# Fitting a minibinder to a DinB family protein

This site poses a problem of mixed chemistry. Acidic and basic side chains crowd together on the target's helices, beside exposed hydrophobic residues and a loop rich in hydrogen-bonding groups. A binder must cover the greasy parts without stranding the charges.

The target is a DinB family protein from Acidobacteriota: MKAESASENIAKEDLLKDLLLLVHETFEGSPEDGSAYLDRGTGVFSTVSGLGSGEVSADLNGTSIVAHVEHLKFYLDRLVEFIEGRTEPVNWDQSWLIDTVDDQEWEVLKAGLRKSYENVLRCFAEVPVWDQDKIGEAMAIIAHSAYHLGAIRQMAKAVRPQDKGKRQD

The first working design is a 79-residue minibinder: MEELIEMIKELIERMEDVDEEAYEIMTEFLPRLENTDDPKKAKRLFVVILRIYRDNFDDEDPESKELFDEIIDRVEKLN

Predicted structure:
């Protein structure tokens, strides 16, 4: 007879809590009295809200901050579709179609990024059964978002000379 | 290019009954697209409009999905 115990399973509520905690920290920043991995004020939204259209359009070795924001948004949206049952292939080249914006375009894309983030939160909360594929896709959302946050933050230091000389402890 | 602009106009018109705010924003970008000679700016404007559409349109309509996919595939190939 196989022995089964509750300790070999993860409660859905515990999984959801940790997924939401990591997505929230990545985009909204670390909570006031705790963090999983970010310094305060280093989330996606605080990072991009301090940047103007010229800064996010600056060419840094063949790419730009806004190209990464566009790609990040596209990735969030497609992986939500996969979690929700999409089976059609994705043309990932379509995630890199722009690398410059003007002021109005930048505001539209920032609002779109926030909408995509909110859609991730809704998606995670509405998953009825967390199977291996959905767990893997949710983890990929978190890892990919953190990867591009790191890239965006380094590019932001490059376009804002006052930040280049500061050391982080 | 002229055919692609007519296709995106059709896509914009489909938004009017779905999300009036998104429709108004997409419509604001259309004259910029029609008046630019710069291929890179044209491509960027197409992409911005398509992202607003994708964010706000229910893609349960197969005809609209096919139109969107045809537009974005052609936009990808613009220089």
């Amino acid at each position: 007879m196989k022995a089964e115990s509750a300790s070999e399973n993860i409660a859905k509520e515990d999984l959801l809590k940790d997924l939401l905690l990591l997505v929230h920290e990545t985009f909204e920043g670390s909570p006031e009295d705790g963090s999983a991995y970010l310094d305060r004020g280093t989330g996606v939204f605080s990072t991009v809200s301090g940047l103007g259209s010229g800064e996010v359009s600056a060419d840094l070795n063949g790419t730009s901050i806004v190209a990464h924001v566009e790609h990040l948004k596209f990735y969030l949206d497609r992986l939500v579709e996969f979690i929700e049952g999409r089976t059609e292939p994705v043309n990932w080249d379509q995630s890199w179609l722009i690398d410059t914006v003007d002021d109005q375009e930048w505001e539209v894309l920032k609002a779109g990024l926030r909408k995509s983030y909110e859609n991730v939160l809704r998606c995670f909360a509405e998953v009825p059964v967390w199977d291996q594929d959905k767990i893997g896709e949710a983890m990929a959302i978190i890892a990919h978002s953190a990867y591009h946050l790191g890239a965006i933050r380094q590019m932001a230091k490059a376009v804002r000379p006052q930040d280049k000389g500061k050391r982080q402890d | 290019m002229e055919e692609l602009i007519e296709m995106i106009k059709e896509l914009i018109e489909r938004m009017e009954d779905v999300d009036e705010e998104a429709y108004e924003i997409m419509t604001e970008f259309l004259p910029r697209l029609e008046n630019t000679d710069d291929p890179k700016k044209a491509k960027r404007l197409f992409v911005v409009i398509l992202r607003i559409y994708r964010d706000n349109f229910d893609d349960e309509d197969p005809e609209s999905k096919e139109l969107f996919d045809e537009i974005i595939d052609r936009v990808e190939k613009l220089n």

Every structure and effect described here is computed, not measured. Mutation positions always belong to the binder.

## The ends of helices 3 and 4

Problem: Does changing R to N at position 54 and E to Y at 76 hurt binding?

Solution: Yes, it is predicted to hurt. R54 forms a salt bridge with target E81, while the shorter N54 only grazes the surface. Y76 hydrogen-bonds to target D93 but gives up E76's bonds to N91 and Q94. Either loss could be responsible.

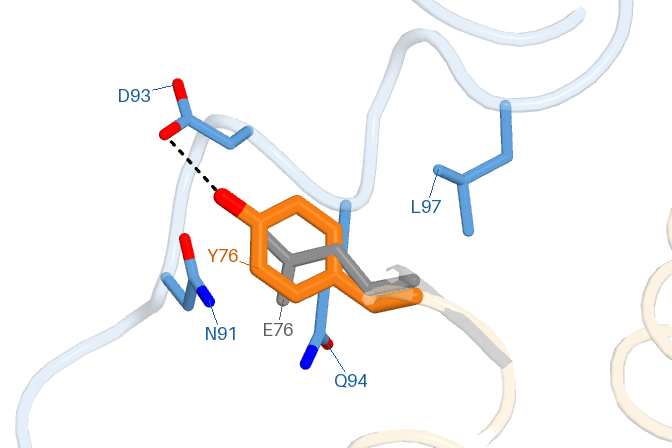
E to Y at 76 near target N91, D93, Q94 and L97, with the old side chain gray, the new one orange and target residues blue. Dashes in these pictures mark polar contacts in a single prediction; only those that persist from model to model count as bonds in the text.

Problem: Which binds more strongly, the working design or one with N to W at 56 and I to N at 72?

Solution: The working design, by prediction. W56 rests against target K115 where N56 made a hydrogen bond. N72 bonds to target Q94 but abandons I72's contact with L97, a leucine that polar asparagine probably suits poorly.

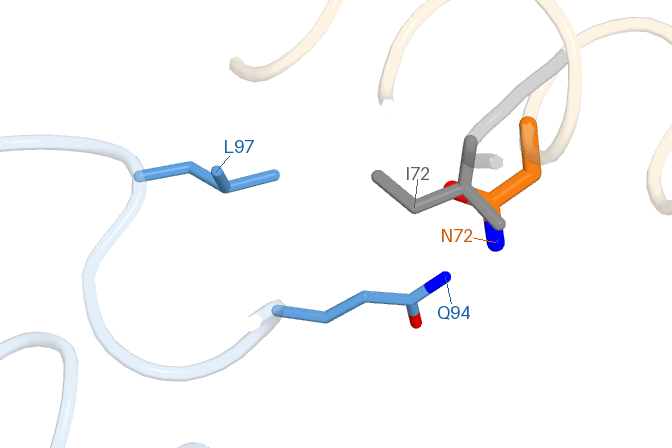
I to N at 72, beside target Q94 and L97.

## Across helices 2 and 3

Problem: Do R to L at 32, K to L at 40, V to Y at 47 and V to N at 48 strengthen, weaken or preserve binding?

Solution: They weaken it greatly, by this estimate. No reliable bound structure emerges, so new contacts are unknown. Leucines cannot keep the salt bridges to target D102 and D99, and tyrosine may crowd L97 and I98.

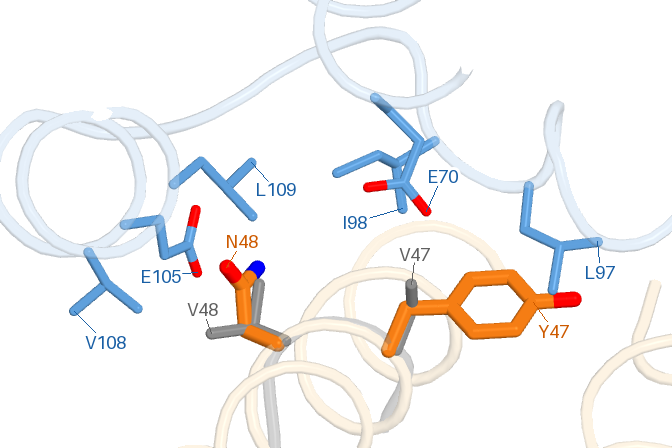
V to Y at 47 and V to N at 48, overlaid on the earlier pose near target L97, I98 and E105.

Problem: Are F to R at 29, R to F at 32, K to V at 43 and N to V at 56 likely to hurt?

Solution: Yes, the predicted damage is severe, and the binder's placement becomes uncertain. F29 normally covers target Q104, E105 and V108. Putting a charge beside that valine may be costly, though the other mutations could contribute.

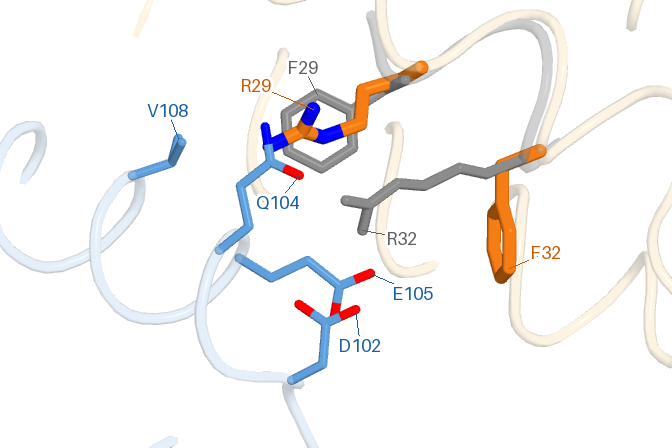
F to R at 29 and R to F at 32, overlaid on the earlier pose near target D102, Q104, E105 and V108.

Problem: Does combining K to Q at 43, L to F at 45, D to K at 55 and E to Q at 76 hurt binding?

Solution: Yes, badly, in the prediction, which yields no trustworthy pose. K43 and L45 make little contact to begin with. D55 pairs with target K73, so reversing its charge is a plausible culprit.

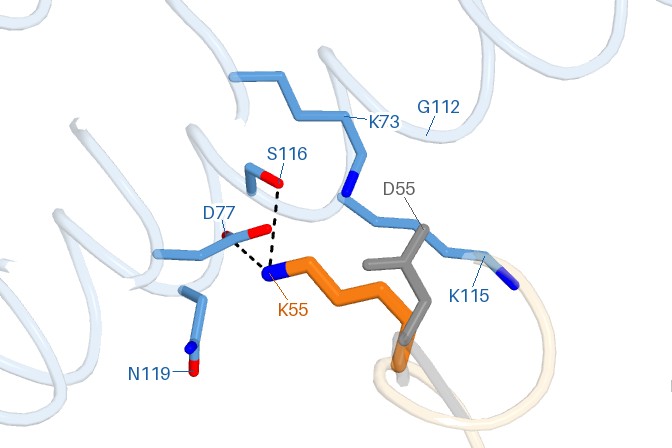
D to K at 55, near target K73, D77 and K115.

## Around position 44

Problem: How does a design with R to F at 44, V to W at 47, R to Y at 54 and E to Q at 76 rank against the working design?

Solution: Its predicted binding is far weaker. R44 hydrogen-bonds to target T100 and pairs with E105, and F44 can do neither. The binder shifts: W47 trades packing on target L97 and I98 for a bond to Q94, and Y54 finds no stable partner.

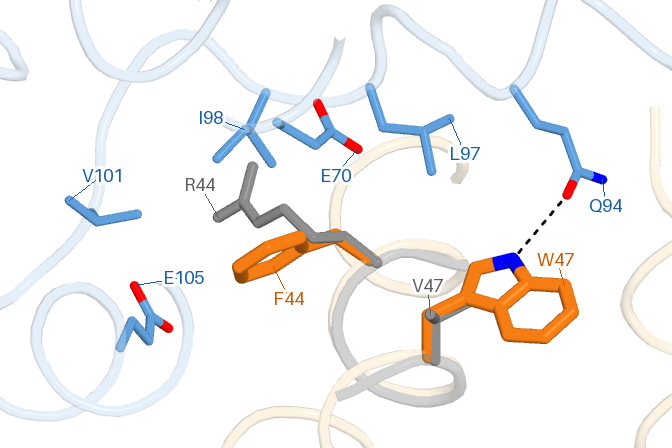
R to F at 44 and V to W at 47 near target L97, I98 and E105, with the old binder overlaid on the new pose.

Problem: What is the best estimate for R to K at 44 with I to V at 72: stronger, weaker or unchanged?

Solution: Much weaker, by this estimate. K44 still engages target T100 and E105 but loses R44's packing on I98 and V101. The smaller V72 misses target L97, and binder K40 loses its salt bridge. Keeping the charge at 44 is apparently not enough here.

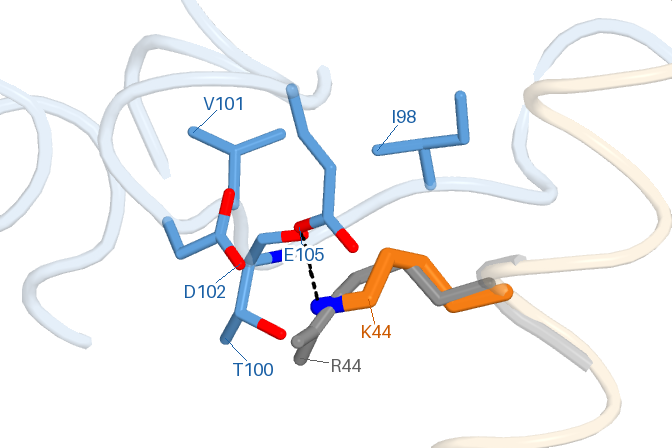
R to K at 44, near target I98, T100, V101 and E105.

Problem: Is the interaction likely to suffer from F to L at 29, R to M at 44, L to F at 45 and R to I at 51?

Solution: Yes, a large loss is predicted. L29 reaches only target Q104. M44 and I51 still pack, but cannot replace the arginines' salt bridges to target E105 and E70. F45's new contact with E105 seems little compensation.

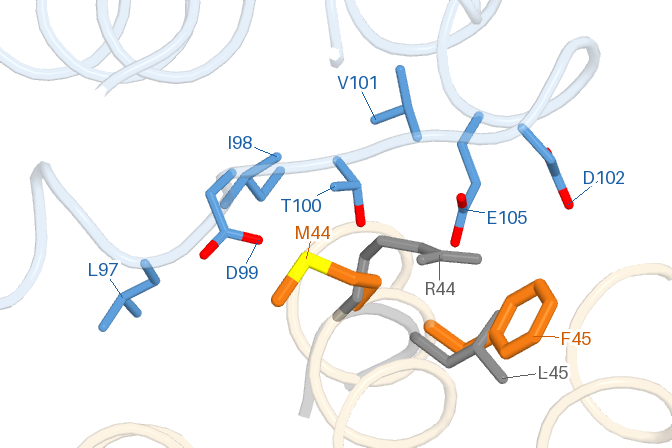
R to M at 44 and L to F at 45, near target I98, T100 and E105.

## The flanks of helix 3

Problem: Does changing R to N at 32 and E to P at 76 hurt binding?

Solution: No, predicted binding is essentially unchanged. N32 loses the salt bridge to target D102. P76 touches target L97 but drops the bonds to N91 and Q94. Those links may be dispensable, or removing the charge near target D93 may offset their loss. The starting sequence remains the working design.

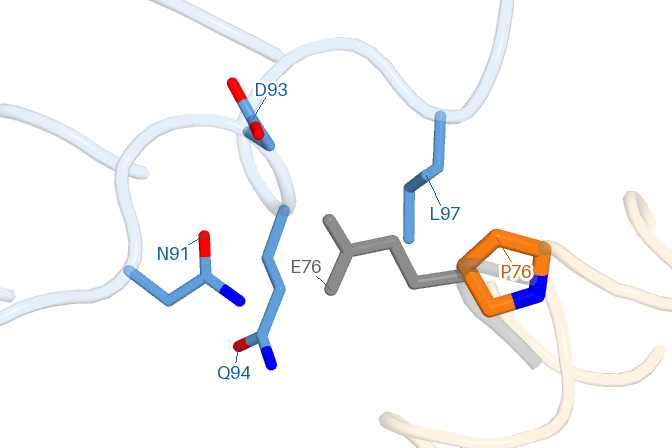
E to P at 76, near target N91, D93, Q94 and L97.

Problem: Which binds more strongly, the working design or one with F to Y at 29 and R to A at 44?

Solution: The working design, by a wide predicted margin, and the variant has no dependable pose. Tyrosine adds only a hydroxyl, whereas alanine removes nearly everything R44 offers target I98, T100 and E105. That makes 44 the likelier cause.

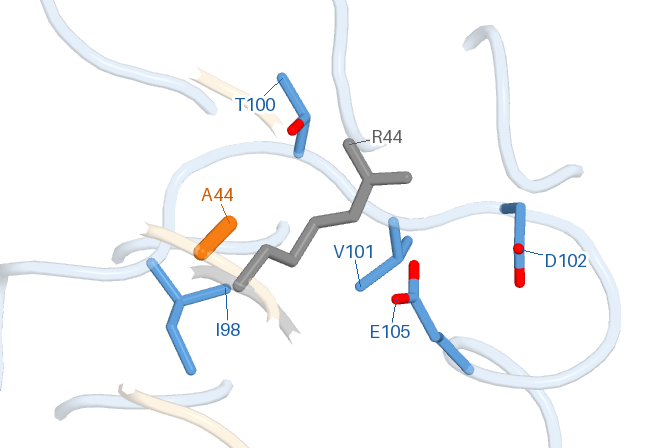
R to A at 44, near target I98, T100 and E105.

Problem: Do R to Y at 54 and I to L at 72 strengthen, weaken or preserve binding?

Solution: They strengthen it, by this estimate. R54 pairs with target E81 but sits near positive R78 and R86. Neutral Y54 packs on target D77 and E81, hydrogen-bonding to E81 and the D77 backbone. L72 keeps contact with target Q94. Less repulsion plus ring packing may explain the gain, although the same tyrosine found no partner in the earlier shifted pose. Both mutations enter the working design.

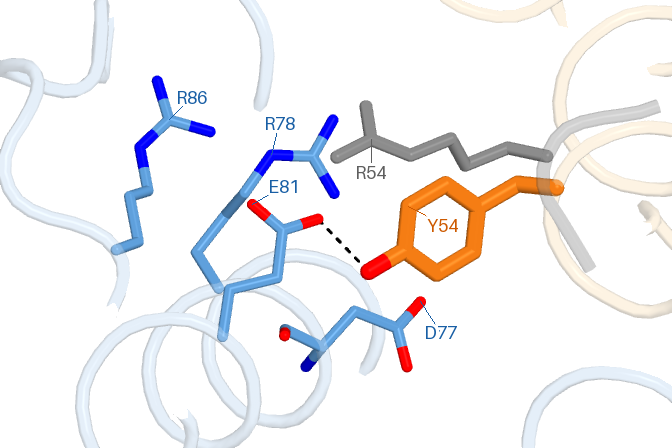
R to Y at 54, among target D77, R78, E81 and R86.

## Facing the target's loop

Problem: Are K to R at 40, R to H at 44, D to F at 55 and D to H at 73 likely to hurt?

Solution: Yes, a steep drop is predicted, with no credible complex. R40 keeps its charge, but the shorter, mostly neutral H44 is unlikely to pair with target E105. F55 cannot form D55's salt bridge to target K73.

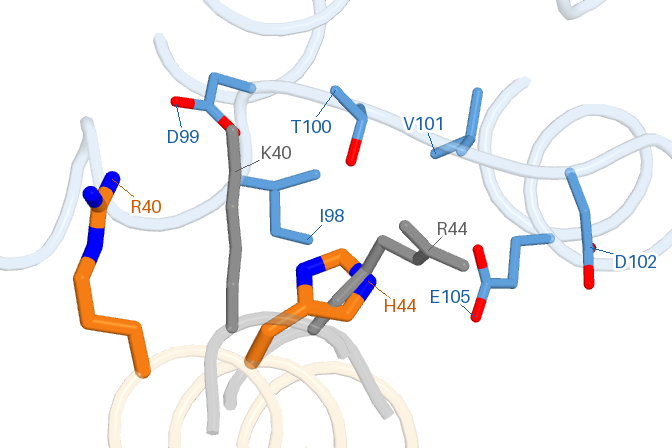
R to H at 44 and K to R at 40, near target D99, T100 and E105.

Problem: Does combining K to F at 40, R to I at 44, L to M at 45 and D to N at 55 hurt binding?

Solution: Yes, heavily, by prediction, and the binding mode is unresolved. The mutations remove the charges that pair with target D99, E105 and K73. Hydrophobic groups are probably poor substitutes beside those acids.

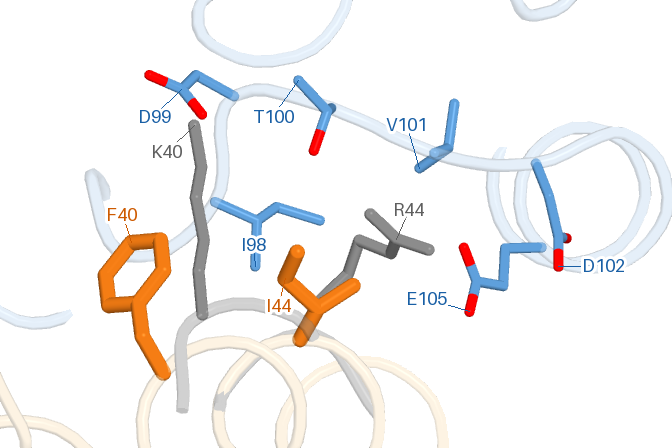
R to I at 44 and K to F at 40, overlaid on the earlier pose near target D99, I98 and E105.

Problem: Where does a design with F to N at 29, R to E at 32, R to E at 44 and D to E at 73 rank?

Solution: Far below the working design in predicted binding, without a convincing pose. R32 and R44 both pair with target E105, so glutamates probably turn attraction into repulsion. N29 also gives up the ring covering target V108.

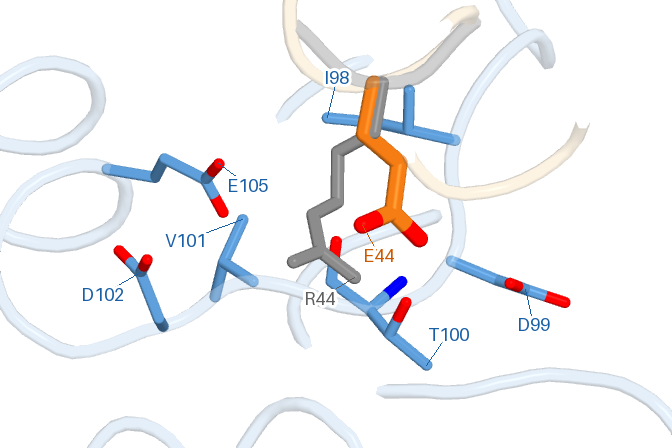
R to E at 44, overlaid on the earlier pose near target D99, D102 and E105.

Problem: Do R to F at 44 and L to T at 72 strengthen, weaken or preserve binding?

Solution: They weaken it sharply, by this estimate. T72 still touches target Q94. F44 lies along the target loop from L97 to T100 but loses the polar links to T100 and E105. Binder K41 picks up E105, apparently without making up the difference.

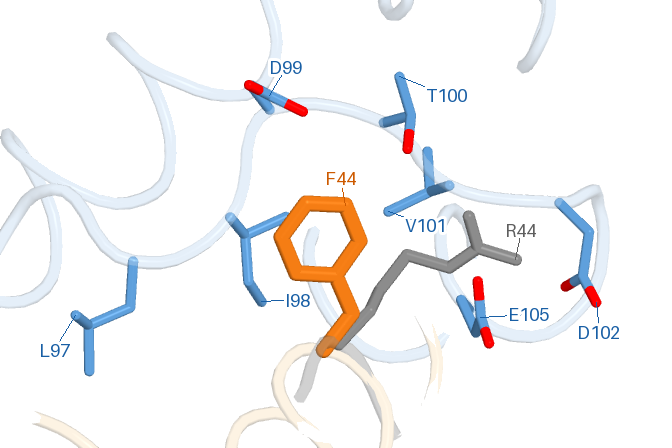
R to F at 44, near target L97, I98, T100 and E105.

## Helix 2 and the middle of helix 3

Problem: Are E to K at 28, R to K at 32, V to A at 47 and R to Y at 51 likely to hurt?

Solution: No, they are predicted to help. R51 pairs with target E70 but lies near positive R78. Y51 hydrogen-bonds to E70 and packs on target K73, I98 and L109. A47 still touches target L97 and I98, perhaps leaving room for that ring. K32 keeps the salt bridges to target D102 and E105, while K28 loses E28's bond to Q104. No mutation can be credited alone, and all four are kept.

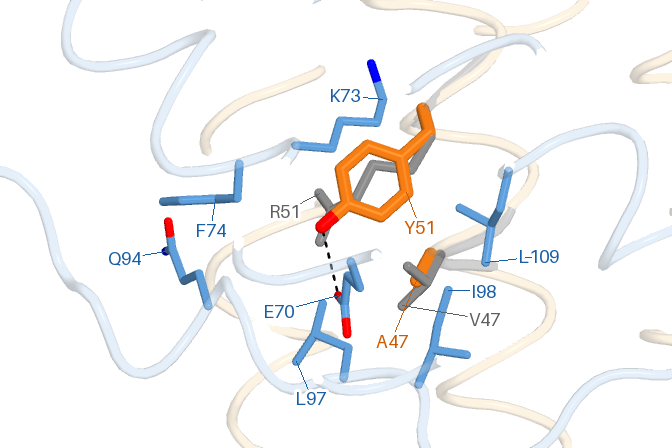
R to Y at 51 and V to A at 47, near target E70, K73, I98 and L109.

## What this target wants

The best design overall, predicted to bind more strongly than the start through a confidently modelled interface, is: MEELIEMIKELIERMEDVDEEAYEIMTKFLPKLENTDDPKKAKRLFAVILYIYYDNFDDEDPESKELFDEILDRVEKLN

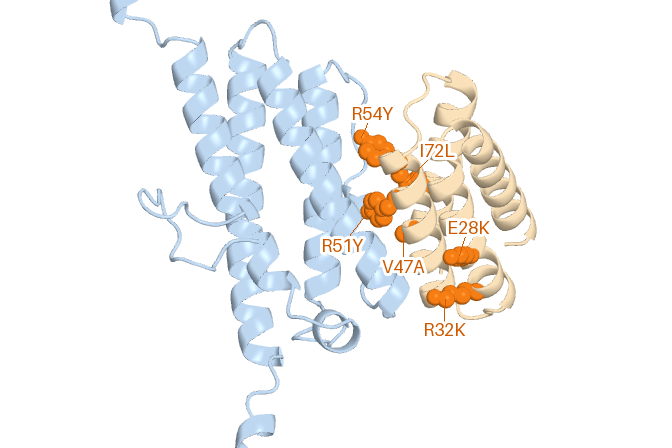
The final complex, with the target pale blue, the binder pale orange and side chains that differ from the start as orange spheres.

The predictions favor positive binder residues facing the target's acidic patch: K40 for D99, K32 for D102 and E105, and above all R44 for T100 and E105. Every design replacing R44 fares far worse, even with lysine, although none changes it alone.

They also favor F29, V48 and I52 over target V108, a small side chain at 47 against L97 and I98, and leucine at 72 beside Q94. Where the target mixes charges, tyrosines at 51 and 54 offer both packing and hydrogen bonds, while D55 pairs with target K73. Positions 32 and 76 look more forgiving.

The predicted weaker designs suggest avoiding acids facing target E105, bulky rings at 47, small polar residues at 72, and the loss of the charges at 40, 44 and 55.